# A nanobody against a Flavobacterium DUF4890 protein

The target is a DUF4890 domain-containing protein from Flavobacterium sp., possibly represented here by a single domain. The binder is a nanobody (VHH). All structures and binding outcomes described here are computational predictions, with no experimental measurement behind them.

Target sequence: MKNSTLFIMVFLATVSTGFAQKATSDQQALALTEKMQTQIKFNDDTKAKVYAINLDFIVKTQQLRDSDAGKAQKFKSLKSYDDKRATELKKVLTPSEYKLFETFREENREEMKQRYKDRKNE

Starting nanobody: QVQLVESGGGLVQAGGSLRLSCAASGFISSIHMAWWYRQAPGKEREWVAAIPWRLPVTWYADSVKGRFTISRDNAKNTVYLQMNSLKPEDTAVYYCNVFALNRGGVLGNYWGQGTQVTVSA

The predicted pose of the binder on its target:
Amino acid sequence: MKNSTLFIMVFLATVSTGFAQKATSDQQALALTEKMQTQIKFNDDTKAKVYAINLDFIVKTQQLRDSDAGKAQKFKSLKSYDDKRATELKKVLTPSEYKLFETFREENREEMKQRYKDRKNE
Amino acid sequence: QVQLVESGGGLVQAGGSLRLSCAASGFISSIHMAWWYRQAPGKEREWVAAIPWRLPVTWYADSVKGRFTISRDNAKNTVYLQMNSLKPEDTAVYYCNVFALNRGGVLGNYWGQGTQVTVSA
Repeated sequence: MKNSTLFIMVFLATVSTGFAQKATSDQQALALTEKMQTQIKFNDDTKAKVYAINLDFIVKTQQLRDSDAGKAQKFKSLKSYDDKRATELKKVLTPSEYKLFETFREENREEMKQRYKDRKNE
Repeated sequence: QVQLVESGGGLVQAGGSLRLSCAASGFISSIHMAWWYRQAPGKEREWVAAIPWRLPVTWYADSVKGRFTISRDNAKNTVYLQMNSLKPEDTAVYYCNVFALNRGGVLGNYWGQGTQVTVSA
């Protein structure tokens, strides 16, 4: 529970910082999708579907960050968007591809927690 | 609110061509992506082609690669589907779908009503 809260707070900040600097949401979604394709090795037909799912997530997450919603509502909404992204990916990825996605998703959560911890100690 | 109007469907012989248009109007602030889908009788809706609004890339289902071309005119908020070398199995209702922000700040996927394409042998 506490780790999930920290992850979501850091994920919101990191996604916005990394993506907002130079890239449109479309470019960010493409870059994320290409990174996932390198990690998971899905084909180009699947790539188009993954791109659409990632774009929906990125645009909604950016809109959430910029909204007037309170912290608790932002946490609830981000969790909902992340869960929906995983659900939609499960529909378009094979079982083995989805297992790889979940593996990288967990590693990404741990990386984001460590980055937040490192920034806080600076 | 956001309105999508498909046009260009009809009856065509196998080997023929049709060009579909989908014009988005109403309270649109920005379009992010557009798709064409199709649904044949008794089947689930299936994806056909996709185009991001601000990237020079296009994607196609394997069944239509080399025969269909998706394109866009950003100034007219319009997406097109050029369908060549049509086959009877392309017979379906074709739908456009856009992922867009309306002027009220609501982000969503908007669907047209569909246009019938019938390909006779």

Residues are numbered sequentially along each chain, not by an antibody scheme. The site is largely helical. Target A48, Y51, A52, L55 and V59 form a mostly nonpolar strip, with L30 nearby. Around it lie the target's acidic D26, D44 and D56 and basic K47, K49 and K60. The starting nanobody meets this surface with all three CDR loops and framework W47. Each trial makes one or more swaps in the working design, the best nanobody found up to that point.

1. The binder takes four swaps: M33V in CDR1 and F99R, G105A and V106E in CDR3. Beforehand, M33 rests against target Y51, A52 and L55, and F99 against target L55, D56 and V59. The G105 backbone hydrogen-bonds to target Q63, while V106 has no lasting partner. Under these swaps, predicted binding is better, and all four enter the working design. V33 touches only target Y51, R99 forms a salt bridge with target D56, and A105 and E106 make no persistent contact. Pairing a cation with that aspartate plausibly helps, but no single swap can take the credit.

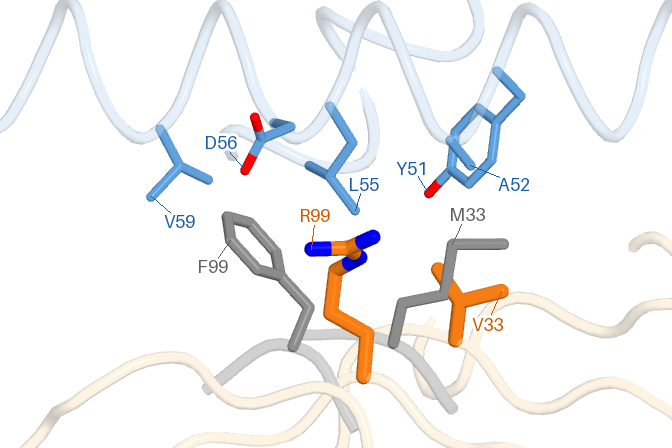
Binder swaps F99R and M33V beside target Y51, A52, L55, D56 and V59, with old side chains gray, new ones orange and target residues blue. Here and below, any dashes link polar atoms that lie close in one sampled model; the text counts only contacts that most of the models share.

2. P52A replaces a binder CDR2 proline that lies against target Y51. The outcome is a predicted gain in binding, and the swap is kept. The alanine still meets Y51, and binder V33 now reaches target A52. Binder W59 loses target L30, however, and R99 loses its bridge to target D56. A smaller, less constrained residue may let the loop settle more comfortably around the tyrosine.

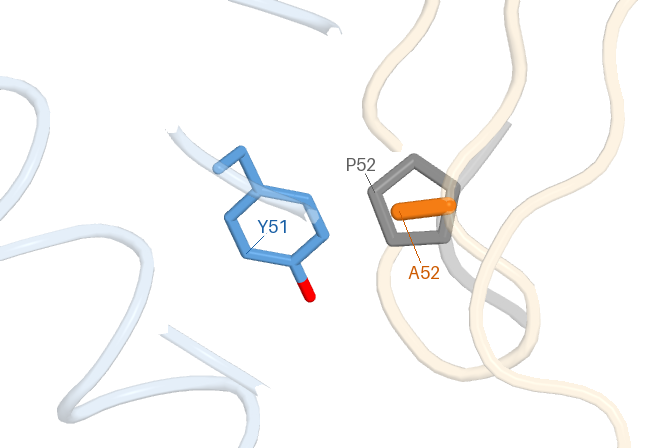
Binder swap P52A beside target Y51.

3. This trial combines binder swaps H32N, L55R, V57A and L107F. H32 contacts target L55, and the binder's own L55 covers target D26, Q27 and L30. V57 grazes target L30, and L107 meets target D56. In terms of binding, the set is predicted to be inferior to the working design. N32 keeps its contact and hydrogen-bonds to target D56, F107 adds target K60, and R99 regains its bridge, but R55 and A57 both leave target L30. Uncovering that leucine may outweigh the gains, though the effects are not separated.

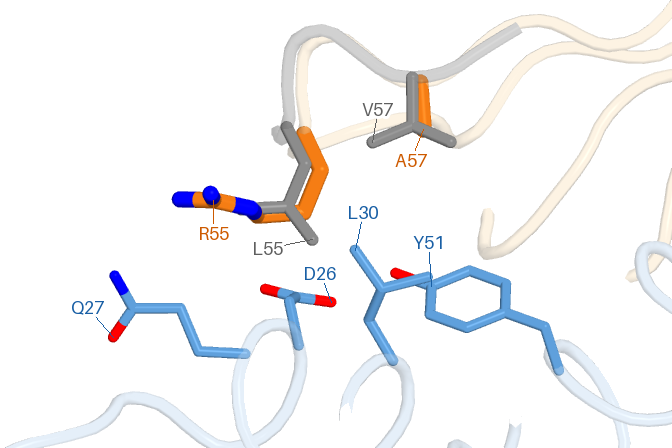
Binder swaps L55R and V57A near target D26, Q27, L30 and Y51.

4. R99L removes a binder arginine that at this stage only brushes target A52. What the variant does to computed binding is reduce it, so the arginine stays. L99 makes a nonpolar contact with target L55, which alone would not explain a loss. The positive charge may be useful near target D56 and E88 even without a stable salt bridge.

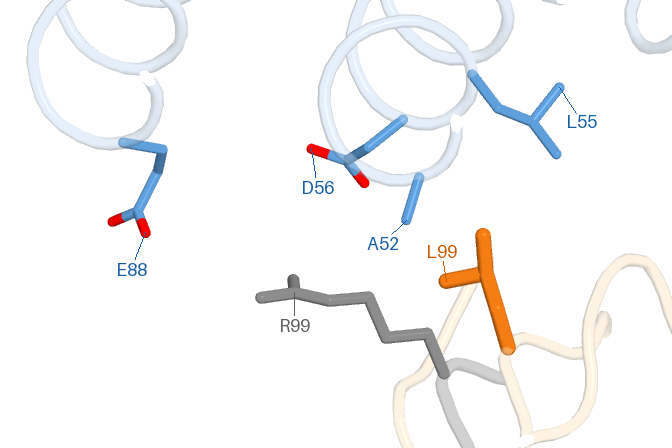
Binder swap R99L near target A52, L55, D56 and E88.

5. The binder swaps are H32R, V33A, W59L and A105P. H32 touches target L55, V33 sits on target Y51 and A52, and W59 in CDR2 spans target D44, K47, A48 and Y51. A105 has no regular contact. Under this combination, modelled binding is much worse. R32 turns to target S25 and D26, and the P105 backbone hydrogen-bonds to target Q63, among other new contacts. Yet A33 only skims target Y51, and binder L59 and A52 lose it altogether. Dismantling the enclosure around the tyrosine is a likely cause.

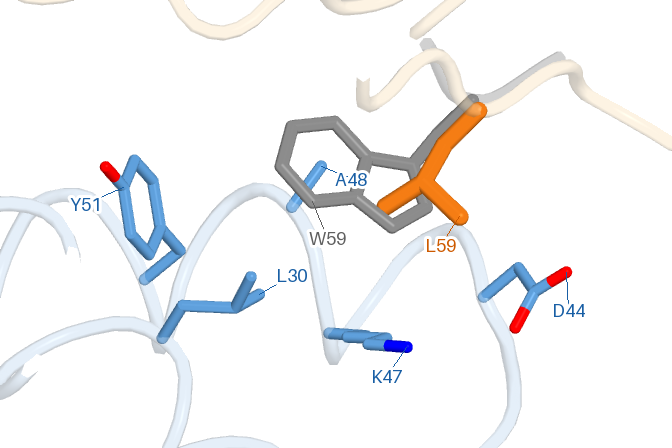
Binder swap W59L among target L30, D44, K47, A48 and Y51.

6. L55E puts glutamate in place of the binder CDR2 leucine that covers target D26, Q27 and L30. The outcome is a large loss of predicted binding. Of those partners, E55 retains only D26. The swap probably costs twice, by removing nonpolar cover from L30 and by bringing two carboxylates together.

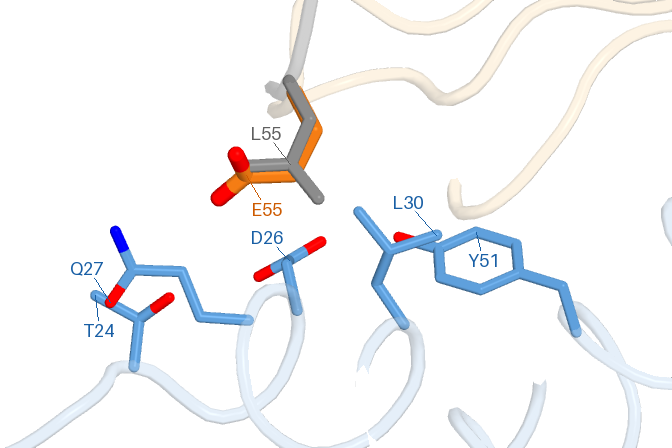
Binder swap L55E near target T24, D26, Q27, L30 and Y51.

7. A52D changes the binder alanine that rests against target Y51. In terms of predicted binding, it makes the nanobody far inferior to the working design. D52 hydrogen-bonds to Y51 but also presses close to target D26, and binder V33 loses target A52. Repulsion between the aspartates, along with the cost of stripping water from a charge, probably dominates. A new hydrogen bond from binder H32 to D26 and a restored bridge from R99 to target D56 do not compensate.

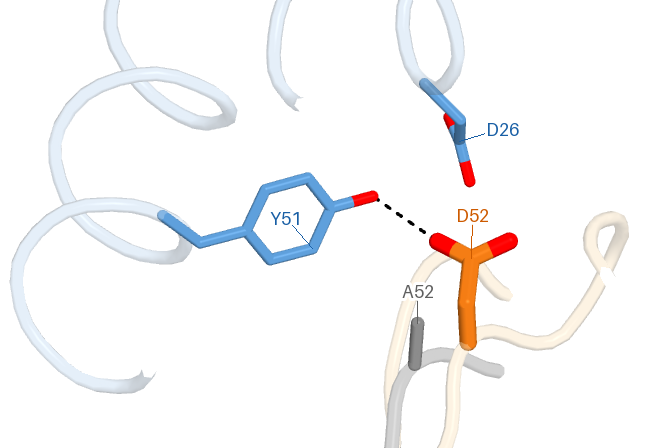
Binder swap A52D beside target D26 and Y51.

8. A50R places a long, charged side chain where the binder's alanine lightly touches target A48. What the variant does to predicted binding is reduce it sharply. No reliable bound arrangement emerges, so its contacts cannot be described. One possibility is that arginine has no room so close to the target helix.

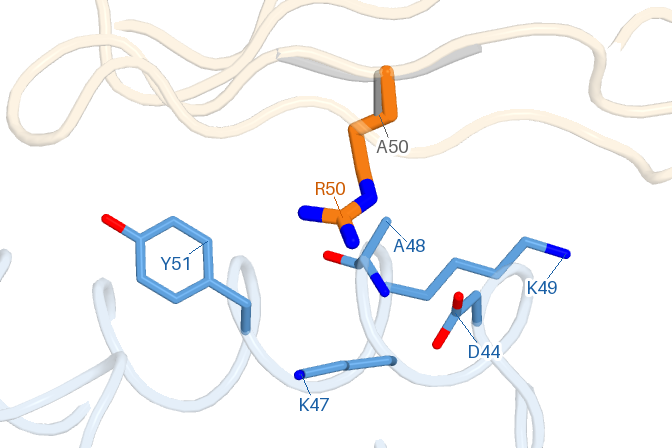
Binder swap A50R, laid onto the earlier design's pose, near target D44, K47, A48, K49 and Y51.

9. Binder swaps A50S, L55E, V57A and R99D come together. The old leucine covers target D26, Q27 and L30, while A50, V57 and R99 graze target A48, L30 and A52, respectively. Under these swaps, computed binding is worse. S50 and D99 remain marginal contacts, E55 only skims its patch, and A57 settles against target L30. That last contact may explain why the loss is milder than with L55E alone, although the trial does not isolate it.

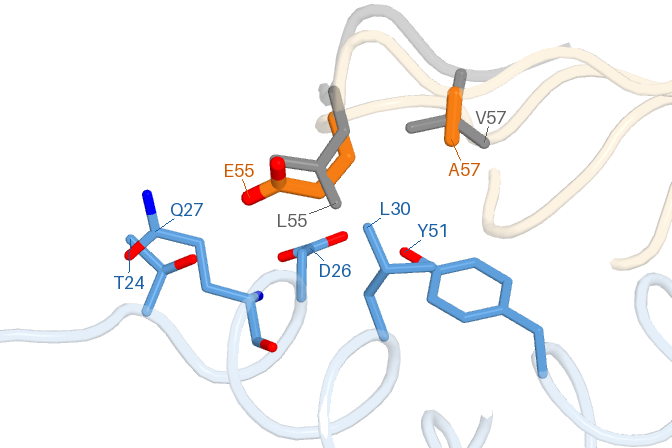
Binder swaps L55E and V57A near target T24, D26, Q27, L30 and Y51.

10. W59L is now made alone, replacing the binder tryptophan that spans target D44, K47, A48 and Y51. The outcome is a loss of predicted binding. Leucine holds the other partners but falls short of Y51, while binder W35 picks up target A48. The broad indole seems better able to span this stretch of helix. The steeper loss in trial 5 suggests that the accompanying swaps there add harm.

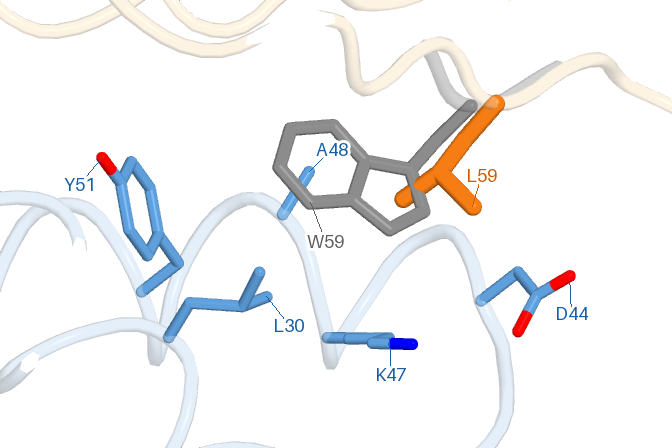
Binder swap W59L beside target L30, D44, K47, A48 and Y51.

11. L107F, also made alone, enlarges a binder CDR3 leucine that touches target D56. In terms of binding, it is predicted to be superior to the working design, and it is carried forward. The ring lies across target D56, V59 and K60. Binder H32 gains a hydrogen bond to D56, and R99 forms salt bridges with target D56 and E88. The wider nonpolar face probably steadies the loop and helps these polar groups align. The loss in trial 3 therefore appears to depend on the other swaps made there.

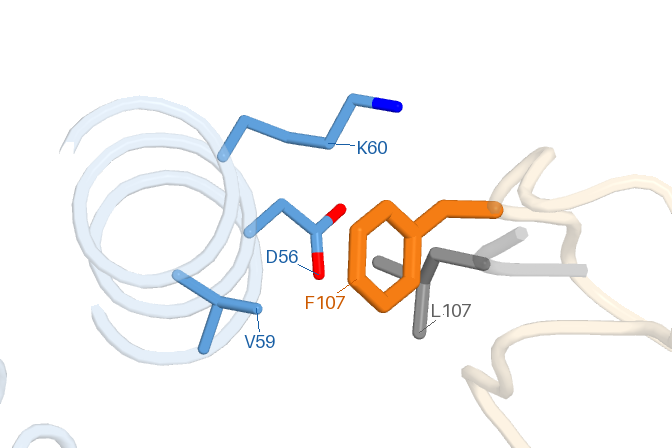
Binder swap L107F beside target D56, V59 and K60.

12. P56D replaces a binder CDR2 proline with no sustained target contact. What the variant does to modelled binding is reduce it. The aspartate also finds no partner, while binder W59 gains target L30 and R99 loses its bridge to target E88. Local contacts do not explain the result, though the proline may help hold the loop's shape.

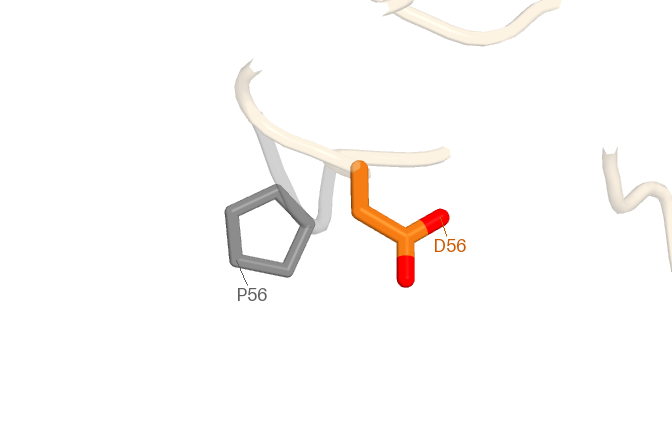
Binder swap P56D, with no target residue close enough to be drawn.

13. The binder takes A50V, R54E, L55F and F107D. A50 grazes target A48, and R54 in CDR2 forms a salt bridge with target D26. Binder L55 covers target D26, Q27, L30 and Y51, and F107 lies on target D56, V59 and K60. Under this set, predicted binding is far worse. The complex is too uncertain for new contacts to be assigned. Both new acids would face target aspartates in the earlier arrangement, making repulsion plausible, but added bulk at binder positions 50 and 55 could also contribute.

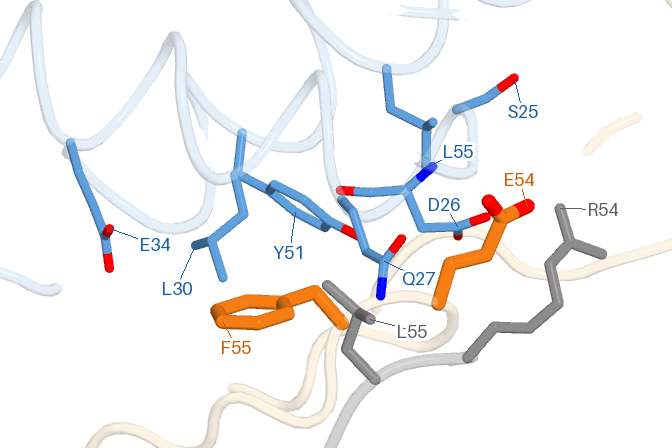
Binder swaps L55F and R54E, laid onto the earlier design's pose, near target residues including D26, Q27, L30 and Y51.

14. A52M lengthens the binder side chain next to target Y51. The outcome is a loss of computed binding. Methionine reaches target L30 as well as Y51, but binder L55 loses its own contact with the tyrosine. The larger residue seems to compete with its neighbor for the same surface.

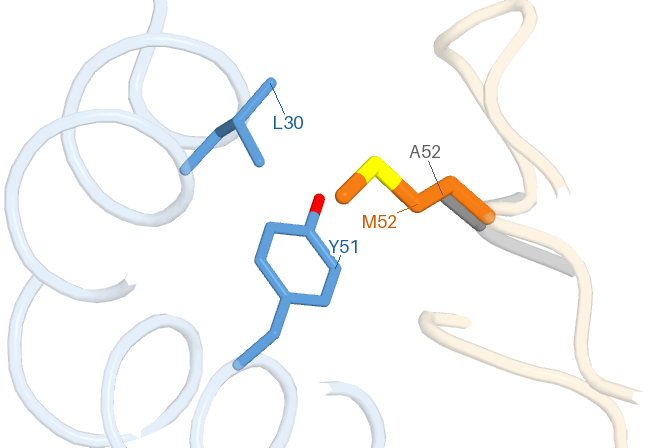
Binder swap A52M beside target L30 and Y51.

15. R99K, R103P, A105G and F107L all fall in the binder's CDR3. R99 bridges target D56 and E88, R103 has no stable partner, the A105 backbone hydrogen-bonds to target K60, and F107 covers target D56, V59 and K60. In terms of expected binding, the variant is inferior to the working design. K99 touches target A52 but makes neither bridge, P103 stays unengaged, G105 merely brushes K60, and L107 keeps only D56. Binder H32 also loses its hydrogen bond. The weakened network around target D56 is the likely cause, with the lysine's share unresolved.

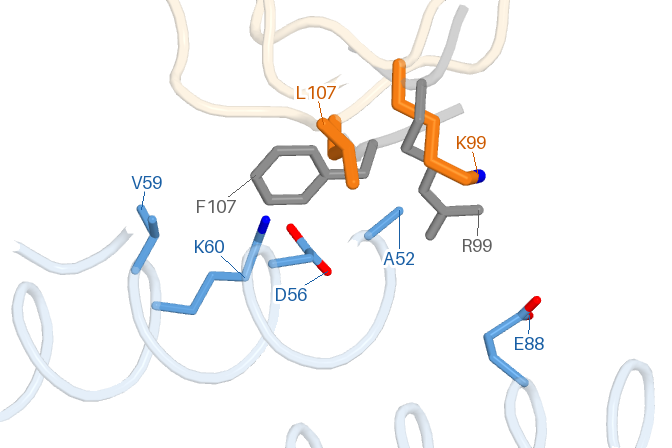
Binder swaps F107L and R99K near target A52, D56, V59, K60 and E88.

16. V33I adds one carbon to the binder valine seated on target Y51 and A52. What the variant does to predicted binding is reduce it. Isoleucine keeps both contacts and adds target A48, while binder W59 loses target D44. The space may already be well filled, so that extra bulk shifts neighboring residues.

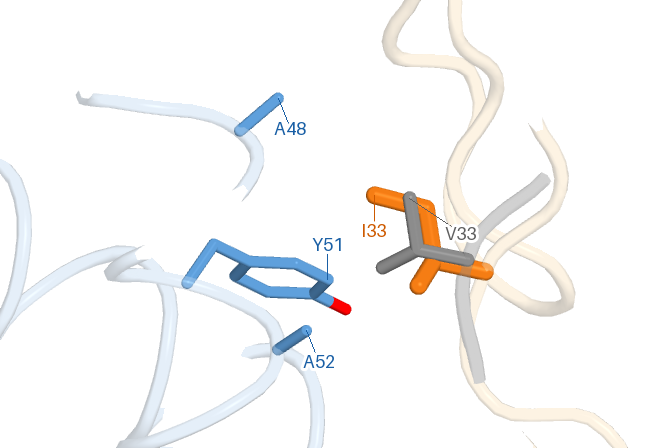
Binder swap V33I beside target A48, Y51 and A52.

17. R54G removes the binder side chain that lies against target D26 and pairs with its charge. Under this swap, modelled binding is worse. Glycine scarcely reaches D26. The missing salt bridge is the simplest explanation, although a more flexible loop could add to the cost.

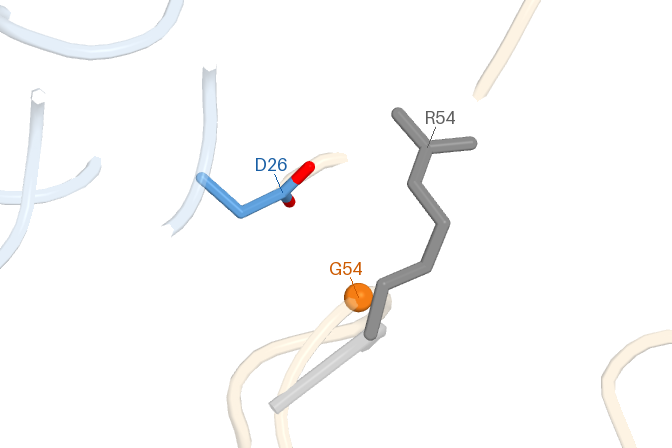
Binder swap R54G beside target D26.

18. W59R substitutes arginine for the binder tryptophan lying across target D44, K47, A48 and Y51. The outcome is a predicted loss of binding. R59 forms a salt bridge with D44, but it sits near the like-charged K47 and gives up A48 and Y51. An ion pair in this mixed-charge setting apparently cannot repay the lost aromatic contact.

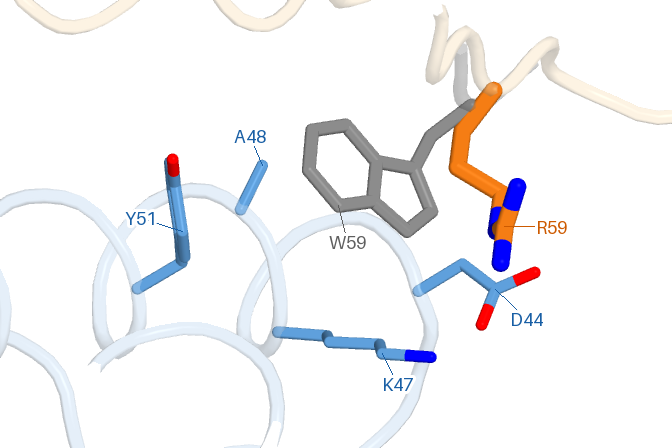
Binder swap W59R near target D44, K47, A48 and Y51.

The best design overall is the one from trial 11, which carries M33V, P52A, F99R, G105A, V106E and L107F. Its predicted binding is far better than the starting nanobody's, and its interface is modelled with confidence.

Final nanobody: QVQLVESGGGLVQAGGSLRLSCAASGFISSIHVAWWYRQAPGKEREWVAAIAWRLPVTWYADSVKGRFTISRDNAKNTVYLQMNSLKPEDTAVYYCNVRALNRGAEFGNYWGQGTQVTVSA

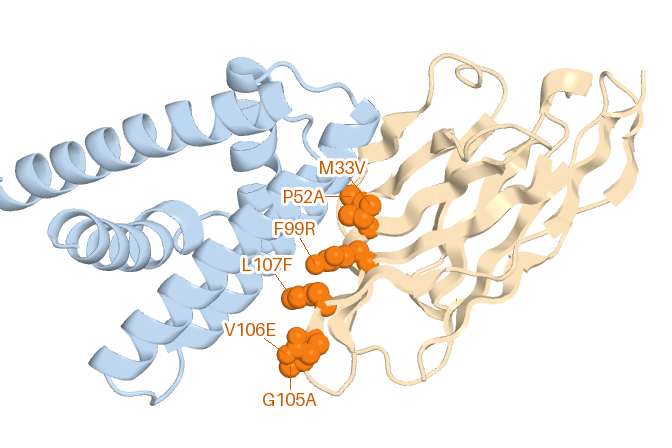
The whole final complex, with the target pale blue, the binder pale orange and side chains that differ from the start as orange spheres.

The predictions favor a binder that surrounds target Y51 with closely fitted nonpolar side chains: valine at binder position 33, alanine at 52, leucine at 55 and tryptophan at 59. The leucine also covers target L30. Binder W35 and W47 extend the interface along the helix, although neither is varied.

Beside this center, the predictions favor arginines facing the target's acids, with binder R54 at target D26 and binder R99 at target D56 and E88. They also favor phenylalanine at binder position 107, lying over target V59 and K60. In the final model, binder H32 hydrogen-bonds to target D56, the A105 backbone bonds to target K60, and E106 pairs with target K84, but none of these is tested alone.

The changes to avoid, by the same predictions, are above all acids at binder positions 52 and 55, near target D26, and arginine at 50. Extra bulk at binder 33 or 52 is also disfavored, as are the tested replacements of R54, P56 and W59. On this surface, a new contact seldom appears to pay when it disturbs the fit around target Y51 and L30.